# A nanobody against aspartate 1-decarboxylase

The target is aspartate 1-decarboxylase from candidate-phyla bacteria: MQKIILNSKIHRMLVTNKNINYEGSIEIDKEILDLSNIHEGEMVQVVNLNTGERFETYTIAGKPGSRVCALNGGAARKGEIGDLLLIMSYCIIDLDKIETHKPTILIMGEGNEVKAKK

The starting nanobody, numbered sequentially along its chain: QVQLVETGGGSVQAGDSLTLSCAASERLFNIIIMGWYRQVPGKEREPVAALRSGRGSTNYADSVEGRFTISRDNAKNTMYLRMSSLKPEDTAVYYCAAFTLDSGRRLLDYWGQGTQVTVSS

This is the structural model for those sequences.
């Protein structure tokens, strides 16, 4: 039996950019993606902590060290610059591995500085 | 180099009001957030109040909501924090900060040096 379980969570990611003319995606600083164990192209669930909006999209890698988080294409309709996001990825694992599974959790500080990794 | 300068700190008694000001030495462009943060010695710096550029909205920490008001005078390039009904637990160094996006699409942060607010019971 397999379960869909949390793989990674980025908590309180600040929206820095919007571009409705780009293909629908969420663009995240490559360094933050790497720390969060989220790969470019990976599907994520996004919750806008300011509005309660929820949506799914895929990630693209932003410039390393930029601290960028951009809502592109249709995702630009789901938030505003300055909003805080919860970004989650999920994985499929065997039920017998759940007790040893440890999701990666990043807690963002001010200006998308990584405050903690759990 | 842009500098943020806080003014208006000082010592007051519980129940008093105080207004902090934050002025930038030069105009900041592409501001994402401007806000007030505070730090008690030995503790992490915490957000107090923020102005967000996207929707022009304000956010407050639960501990100050209803008592503090953040505002901005664009003509004077100045941000304010009006603090009323002050409590001893509001004692901290208060910092203003601005977060901007530069032409290279990098998030930049600017911080003031801080101003002490002390509230006696």

None of these binders has been made or tested, so every structure and outcome is a prediction.

## The CDR2 and CDR3 loops

We begin with Gly54→Asn/Arg55→Ser in the binder's CDR2, and the modelled interface deteriorates. Arg55 lies against target Glu80 and forms a salt bridge with Asp83, while neither new residue holds a contact. Losing a positive charge beside two acids is the likely cost.

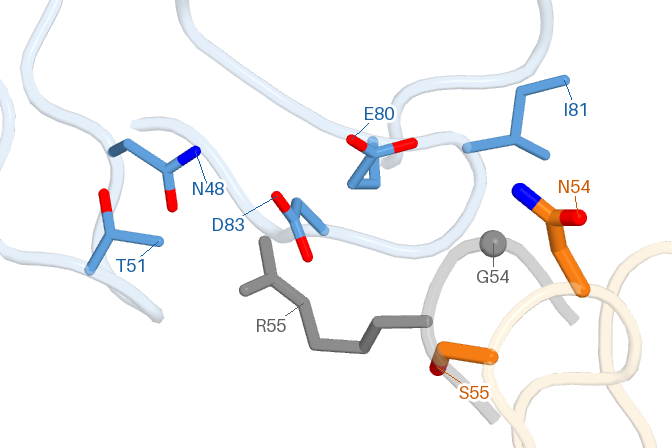
Gly54→Asn/Arg55→Ser near target Glu80, Ile81 and Asp83, with old side chains gray, new ones orange and target residues blue. In every panel, a dashed line is a polar contact in that particular model; the text follows the consensus of the predictions, so the two can differ.

Next, Arg105→Glu/Leu107→Ser in CDR3 is strongly disfavored by the calculation, which finds no reliable binding position. Arg105 only grazes the target, but Leu107 nestles against target Thr16, Arg67 and Gly111, its backbone hydrogen-bonding to Ser66 and Arg67. Serine probably cannot fill that space.

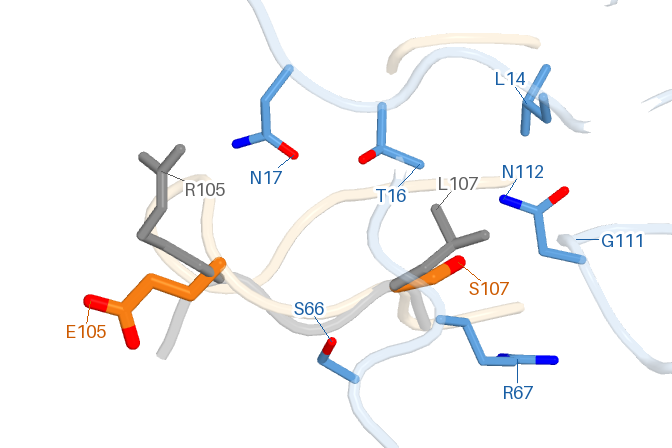
Arg105→Glu/Leu107→Ser, overlaid on the earlier pose, near target Thr16, Asn17 and Arg67.

Ser53→Trp/Gly54→His/Asp109→Arg is predicted to be harmless, but no advance. His54 settles against target Glu80 and Ile81, and Trp53 finds no partner. The charge reversal at 109 swaps a salt bridge with target Arg67 for one with Glu110, while binder Glu44 loses its bridge to target Lys115. These changes may cancel, and the starting sequence remains our working design.

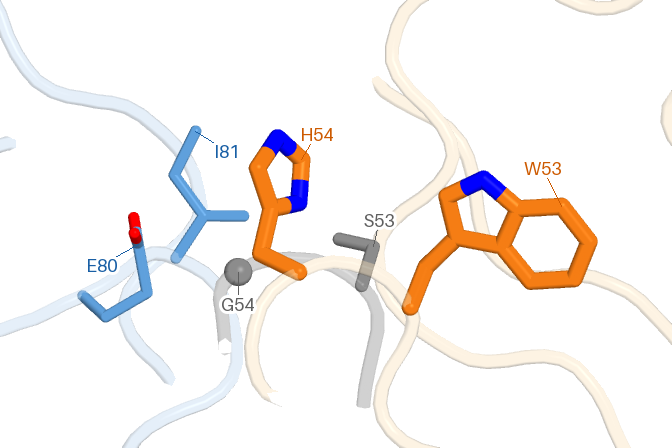
Ser53→Trp/Gly54→His beside target Glu80 and Ile81.

With Arg55→Phe/Arg105→Leu, the modelled interface deteriorates sharply and the placement becomes uncertain. Both arginines turn hydrophobic, and phenylalanine cannot supply the salt bridge to target Asp83.

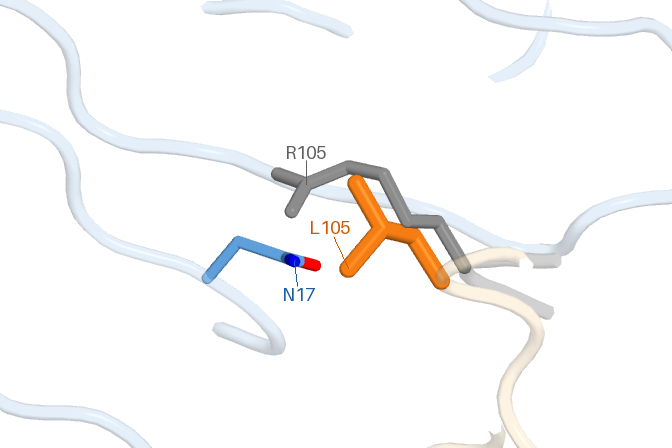
Arg105→Leu, overlaid on the earlier pose, beside target Asn17.

Arg52→Tyr/Phe99→Tyr/Leu107→Asp is predicted to bind far worse, with no dependable pose. The original residues contact target Gly82, the Glu110–Gly111 turn and the groove by Thr16, respectively. Burying an acid in place of Leu107 could be expensive, though we cannot separate three mutations.

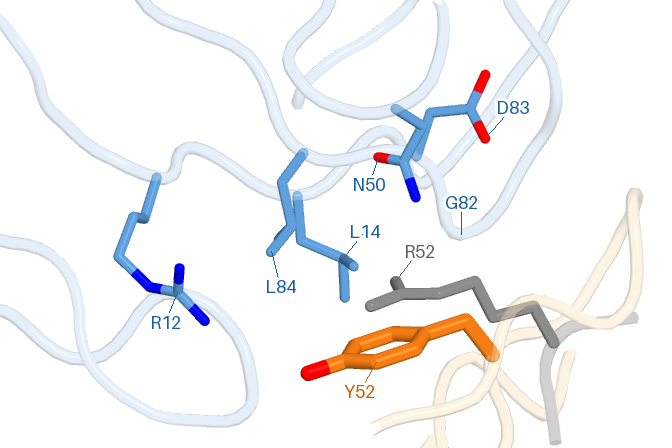
Arg52→Tyr among target Arg12, Leu14, Gly82 and Leu84.

## Contacts around target Thr16, Ile81 and Asp83

Ile32→Glu/Leu101→Ala is predicted to be very harmful, and the binder no longer docks convincingly. Ile32, in CDR1, rests on target Thr16 and Ile81, a largely nonpolar patch that seems ill suited to a charge. Leu101 makes only glancing contact.

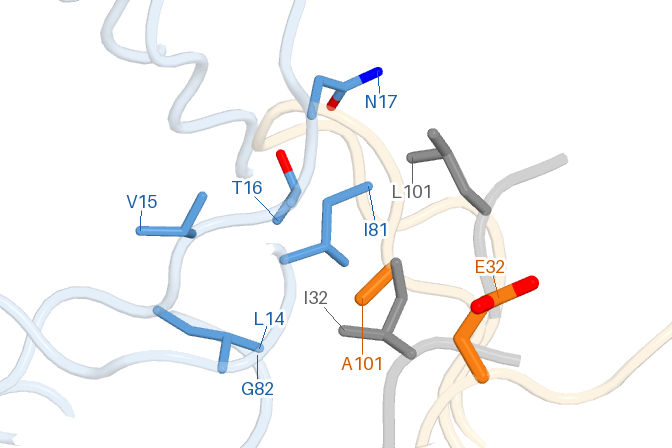
Ile32→Glu/Leu101→Ala, overlaid on the earlier pose, near target Thr16, Asn17 and Ile81.

The calculation strongly disfavors Arg55→Tyr/Asn59→Asp, leaving the pose unresolved. Asn59 merely brushes target Asn50, so the likelier cause is the lost bridge to target Asp83, perhaps compounded by added negative charge.

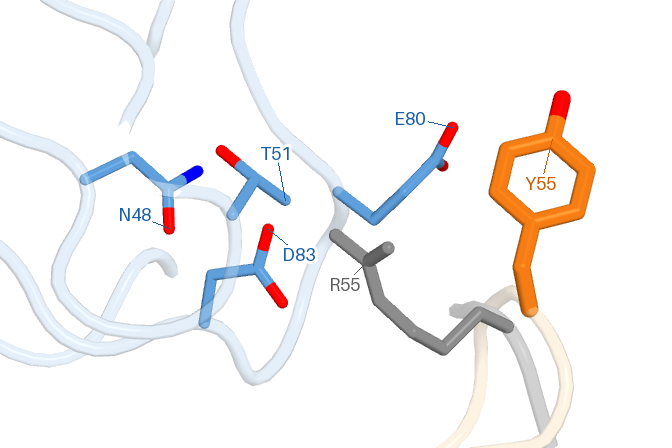
Arg55→Tyr, overlaid on the earlier pose, near target Glu80 and Asp83.

For Arg52→Tyr/Ser53→Leu/Leu107→Glu, predicted binding is much worse, again without a trustworthy pose. Ser53 hardly meets target Ile81, whereas Leu107 is well embedded. Tyrosine at 52 has twice arrived with an acid at 107, so its own effect is still unknown.

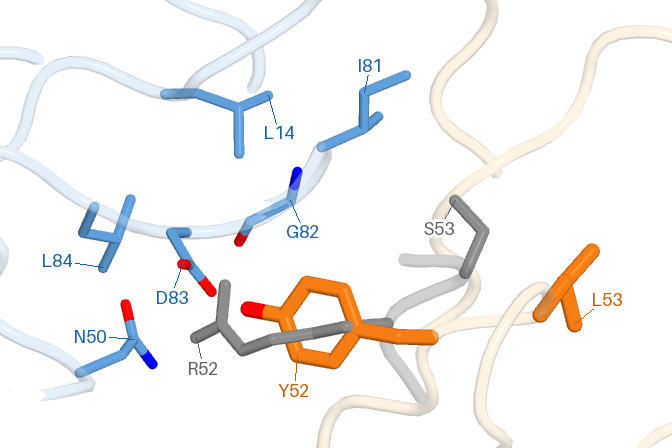
Arg52→Tyr/Ser53→Leu, overlaid on the earlier pose, near target Leu14, Ile81 and Leu84.

Ile32→Met/Arg55→Asn/Arg106→Ser makes the modelled interface deteriorate badly, and no clear arrangement emerges. Methionine keeps position 32 hydrophobic but changes its shape. Meanwhile, the two arginines that contact target Asp83 and Ser66 give way to short, neutral residues.

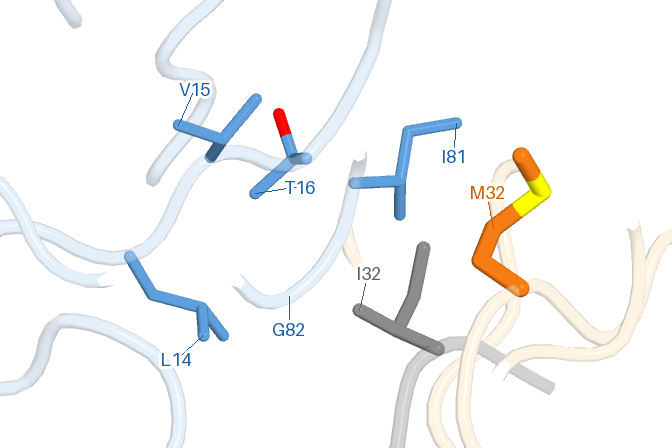
Ile32→Met near target Leu14, Thr16 and Ile81.

Phe99→Asn/Arg106→Leu is heavily disfavored by the calculation, which cannot place the binder reliably. Phe99 covers target Glu110 and Gly111, and a small amide presumably cannot replace that flat ring. Losing Arg106 beside target Ser66 may also matter.

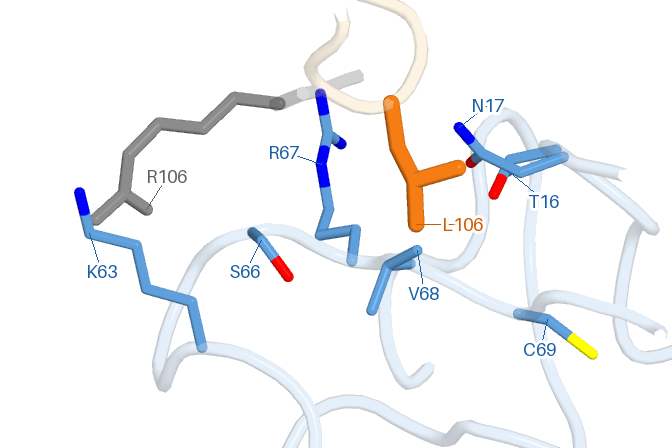
Arg106→Leu, overlaid on the earlier pose, near target Lys63, Ser66 and Arg67.

Arg55→Tyr/Leu101→Trp/Arg106→His is predicted to be very harmful, with the docking again uncertain. It puts a bulky ring near target Thr16 and Asn17 and removes two contacting arginines. Every variant lacking Arg55 has fared worse, although each carries other mutations. We are still on the starting sequence.

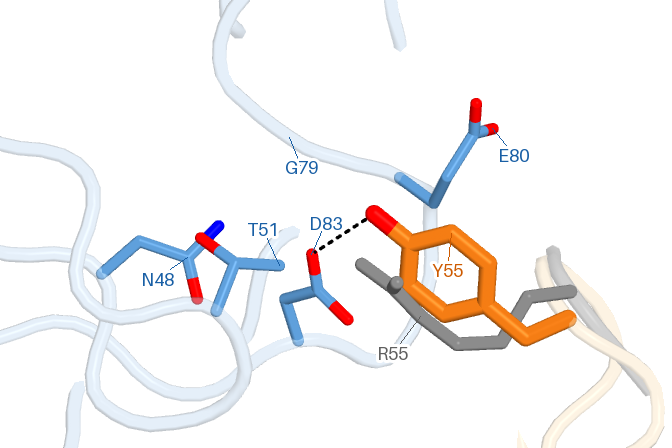
Arg55→Tyr near target Thr51, Glu80 and Asp83.

## The surface around target Leu14

Now take Ile32→Val/Ile33→Val in CDR1: the modelled interface improves. Val32 keeps target Thr16 and Ile81 and adds Leu14, which Val33 also reaches. Binder Arg52 gains contact with target Leu84. Trimming one carbon from each side chain may let the loop sit closer. This becomes the working design.

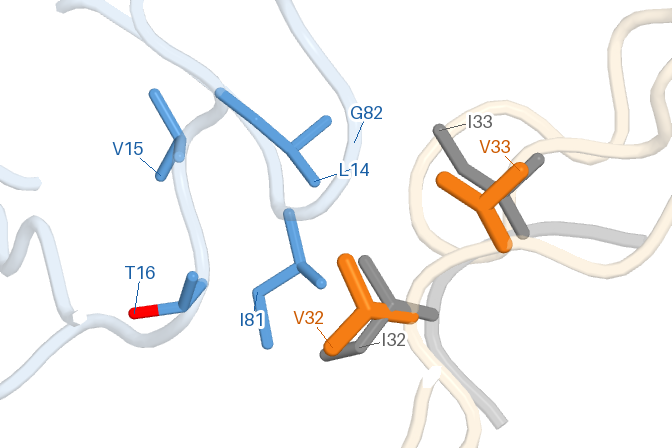
Ile32→Val/Ile33→Val near target Leu14, Thr16 and Ile81.

Val33→Glu/Arg52→Tyr/Ser57→Asn is predicted to bind better. Glu33 still touches target Leu14, extends to Glu110 and hydrogen-bonds to the Gly111 backbone. Arg52 sat close to target Arg12, a like charge; tyrosine removes that pairing and lies across target Leu14, Gly82 and Leu84. Asn57 just skims the target.

There are costs, including lost hydrogen bonds to the target backbone at Ile81 and Gly82, and Val32's contact with target Thr16. Still, we carry all three mutations forward. Tyrosine's earlier setbacks probably came from its companions.

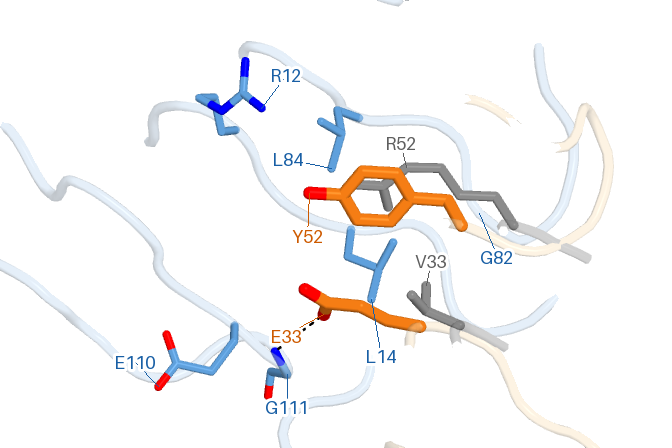
Val33→Glu/Arg52→Tyr near target Arg12, Leu14, Glu110 and Gly111.

With Asn59→Tyr/Phe99→Glu, the modelled interface deteriorates severely and loses its defined pose. Asn59 is peripheral, but Glu99 would replace an aromatic ring with an acid next to target Glu110, and repulsion is a plausible explanation.

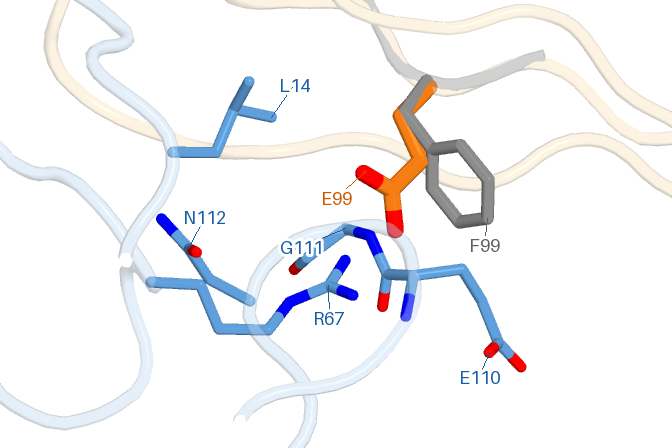
Phe99→Glu, overlaid on the earlier pose, near target Arg67, Glu110 and Gly111.

## The loops facing target Asn17 and Asn50

Ser53→Lys/Arg105→Ser is predicted to be harmless, leaving things about level. Lys53 leans on target Ile81, while position 105 only grazes target Ser66 and Val68 with either side chain. Arg105 apparently has little to lose here. We keep neither mutation.

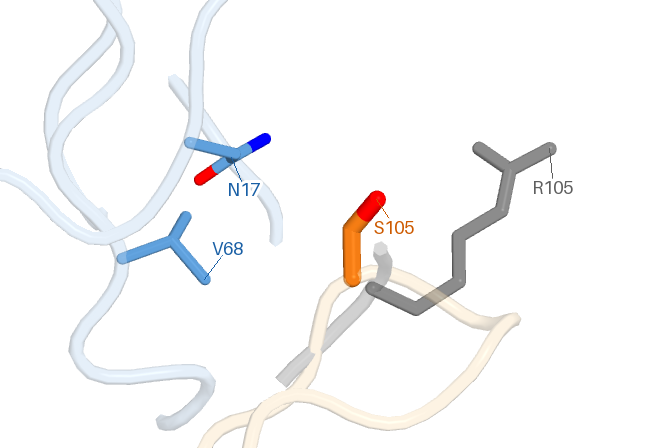
Arg105→Ser near target Asn17 and Val68.

Leu101→Asn/Gly104→Asp in CDR3 is favored by the calculation. Leu101 now rests on target Thr16 and Asn17; asparagine keeps the Asn17 contact and hydrogen-bonds to the Thr16 backbone. Position 104 trades a backbone hydrogen bond with target Asn17 for one with Lys63, plus a salt bridge to that lysine.

Elsewhere, binder Val32 regains target Thr16, Asn57 hydrogen-bonds to target Asn50, and Arg105 settles against target Asn17. This polar edge seems to reward matched polar partners, and both mutations join the working design.

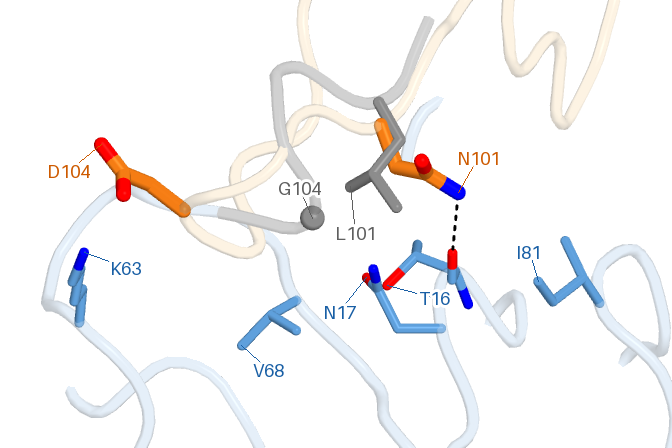
Leu101→Asn/Gly104→Asp near target Thr16, Asn17 and Lys63.

Tyr52→Arg/Asn57→Ser, a return to two starting residues, is predicted to bind much worse. Tyr52's contact with target Leu14 disappears, and its hydrogen bond to target Arg12 gives way to adjacent positive charges. Ser57 loses the bond to target Asn50, and Asp104's salt bridge goes too. This supports Tyr52 and Asn57 as a pair, without dividing the credit.

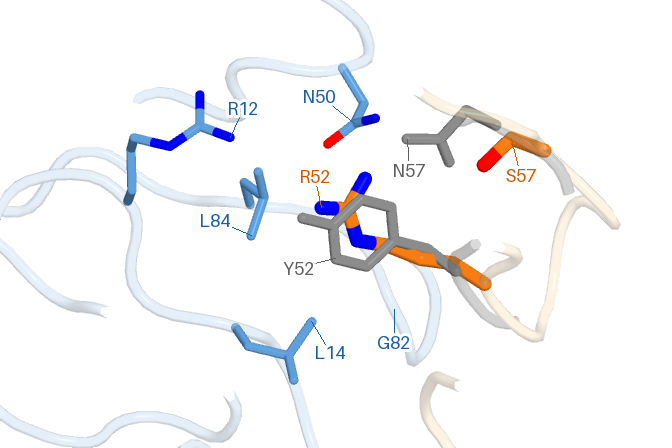
Tyr52→Arg/Asn57→Ser near target Arg12, Leu14 and Asn50.

Arg105→Ser/Leu108→Ile is predicted to be harmful. In this working design, Arg105 lies against target Asn17, Tyr22 and Val68, forms a salt bridge with Glu27 and hydrogen-bonds to Asn72. Serine keeps only faint contacts, while position 108 hardly touches the target either way. The same serine was tolerated earlier, probably because the arginine had not yet found these partners.

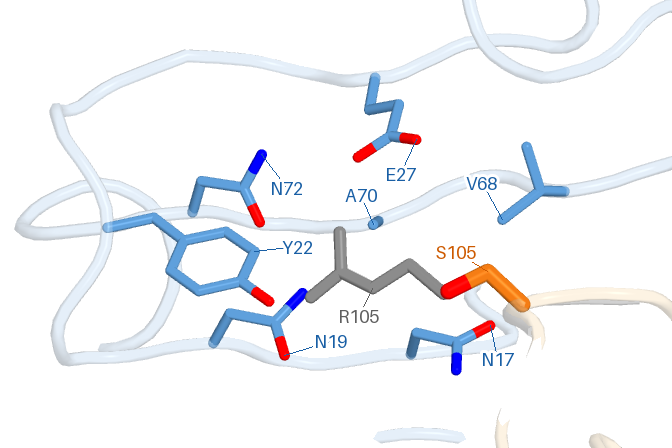
Arg105→Ser near target Asn17, Tyr22, Glu27 and Asn72.

## What the target asks of a binder

The best design combines Ile32→Val/Ile33→Glu/Arg52→Tyr/Ser57→Asn/Leu101→Asn/Gly104→Asp. It has a confidently modelled interface and is predicted to bind far better than the starting nanobody.

Its sequence is: QVQLVETGGGSVQAGDSLTLSCAASERLFNIVEMGWYRQVPGKEREPVAALYSGRGNTNYADSVEGRFTISRDNAKNTMYLRMSSLKPEDTAVYYCAAFTNDSDRRLLDYWGQGTQVTVSS

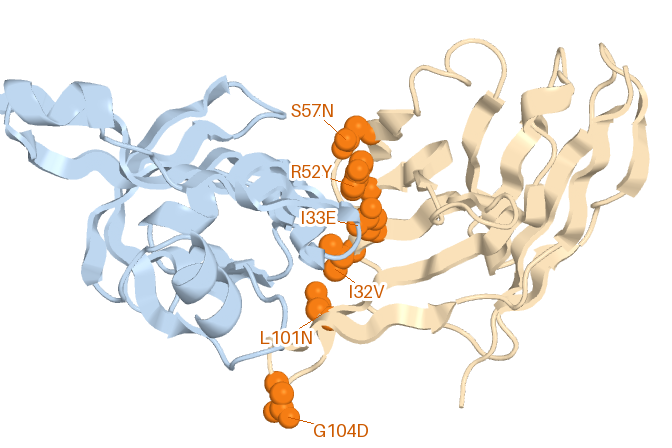
The final complex, with the target pale blue, the binder pale orange and changed side chains as orange spheres.

At the center, the predictions favor close nonpolar packing. That means a compact valine at binder position 32 over target Leu14, Thr16 and Ile81, leucine at 107 in the groove by target Thr16 and Arg67, and phenylalanine at 99 over target Glu110 and Gly111. At 52 they favor tyrosine, which covers target Leu14 and Leu84 while hydrogen-bonding to Arg12.

Around that center, they favor polar side chains with specific partners. Binder Arg55 and Arg105 meet target Asp83 and Glu27, and binder Asp104 meets target Lys63. Binder Glu33 and Asn101 bond to the target's backbone, and Asn57 to its Asn50. Positions 53 and 109 appear more forgiving.

The predictions argue against acids at 32, 99 or 107, against a positive charge facing target Arg12, and against giving up Arg55, Arg106 or an engaged Arg105. Because every variant changes several residues, these preferences are inferences, and they can shift as neighboring positions change.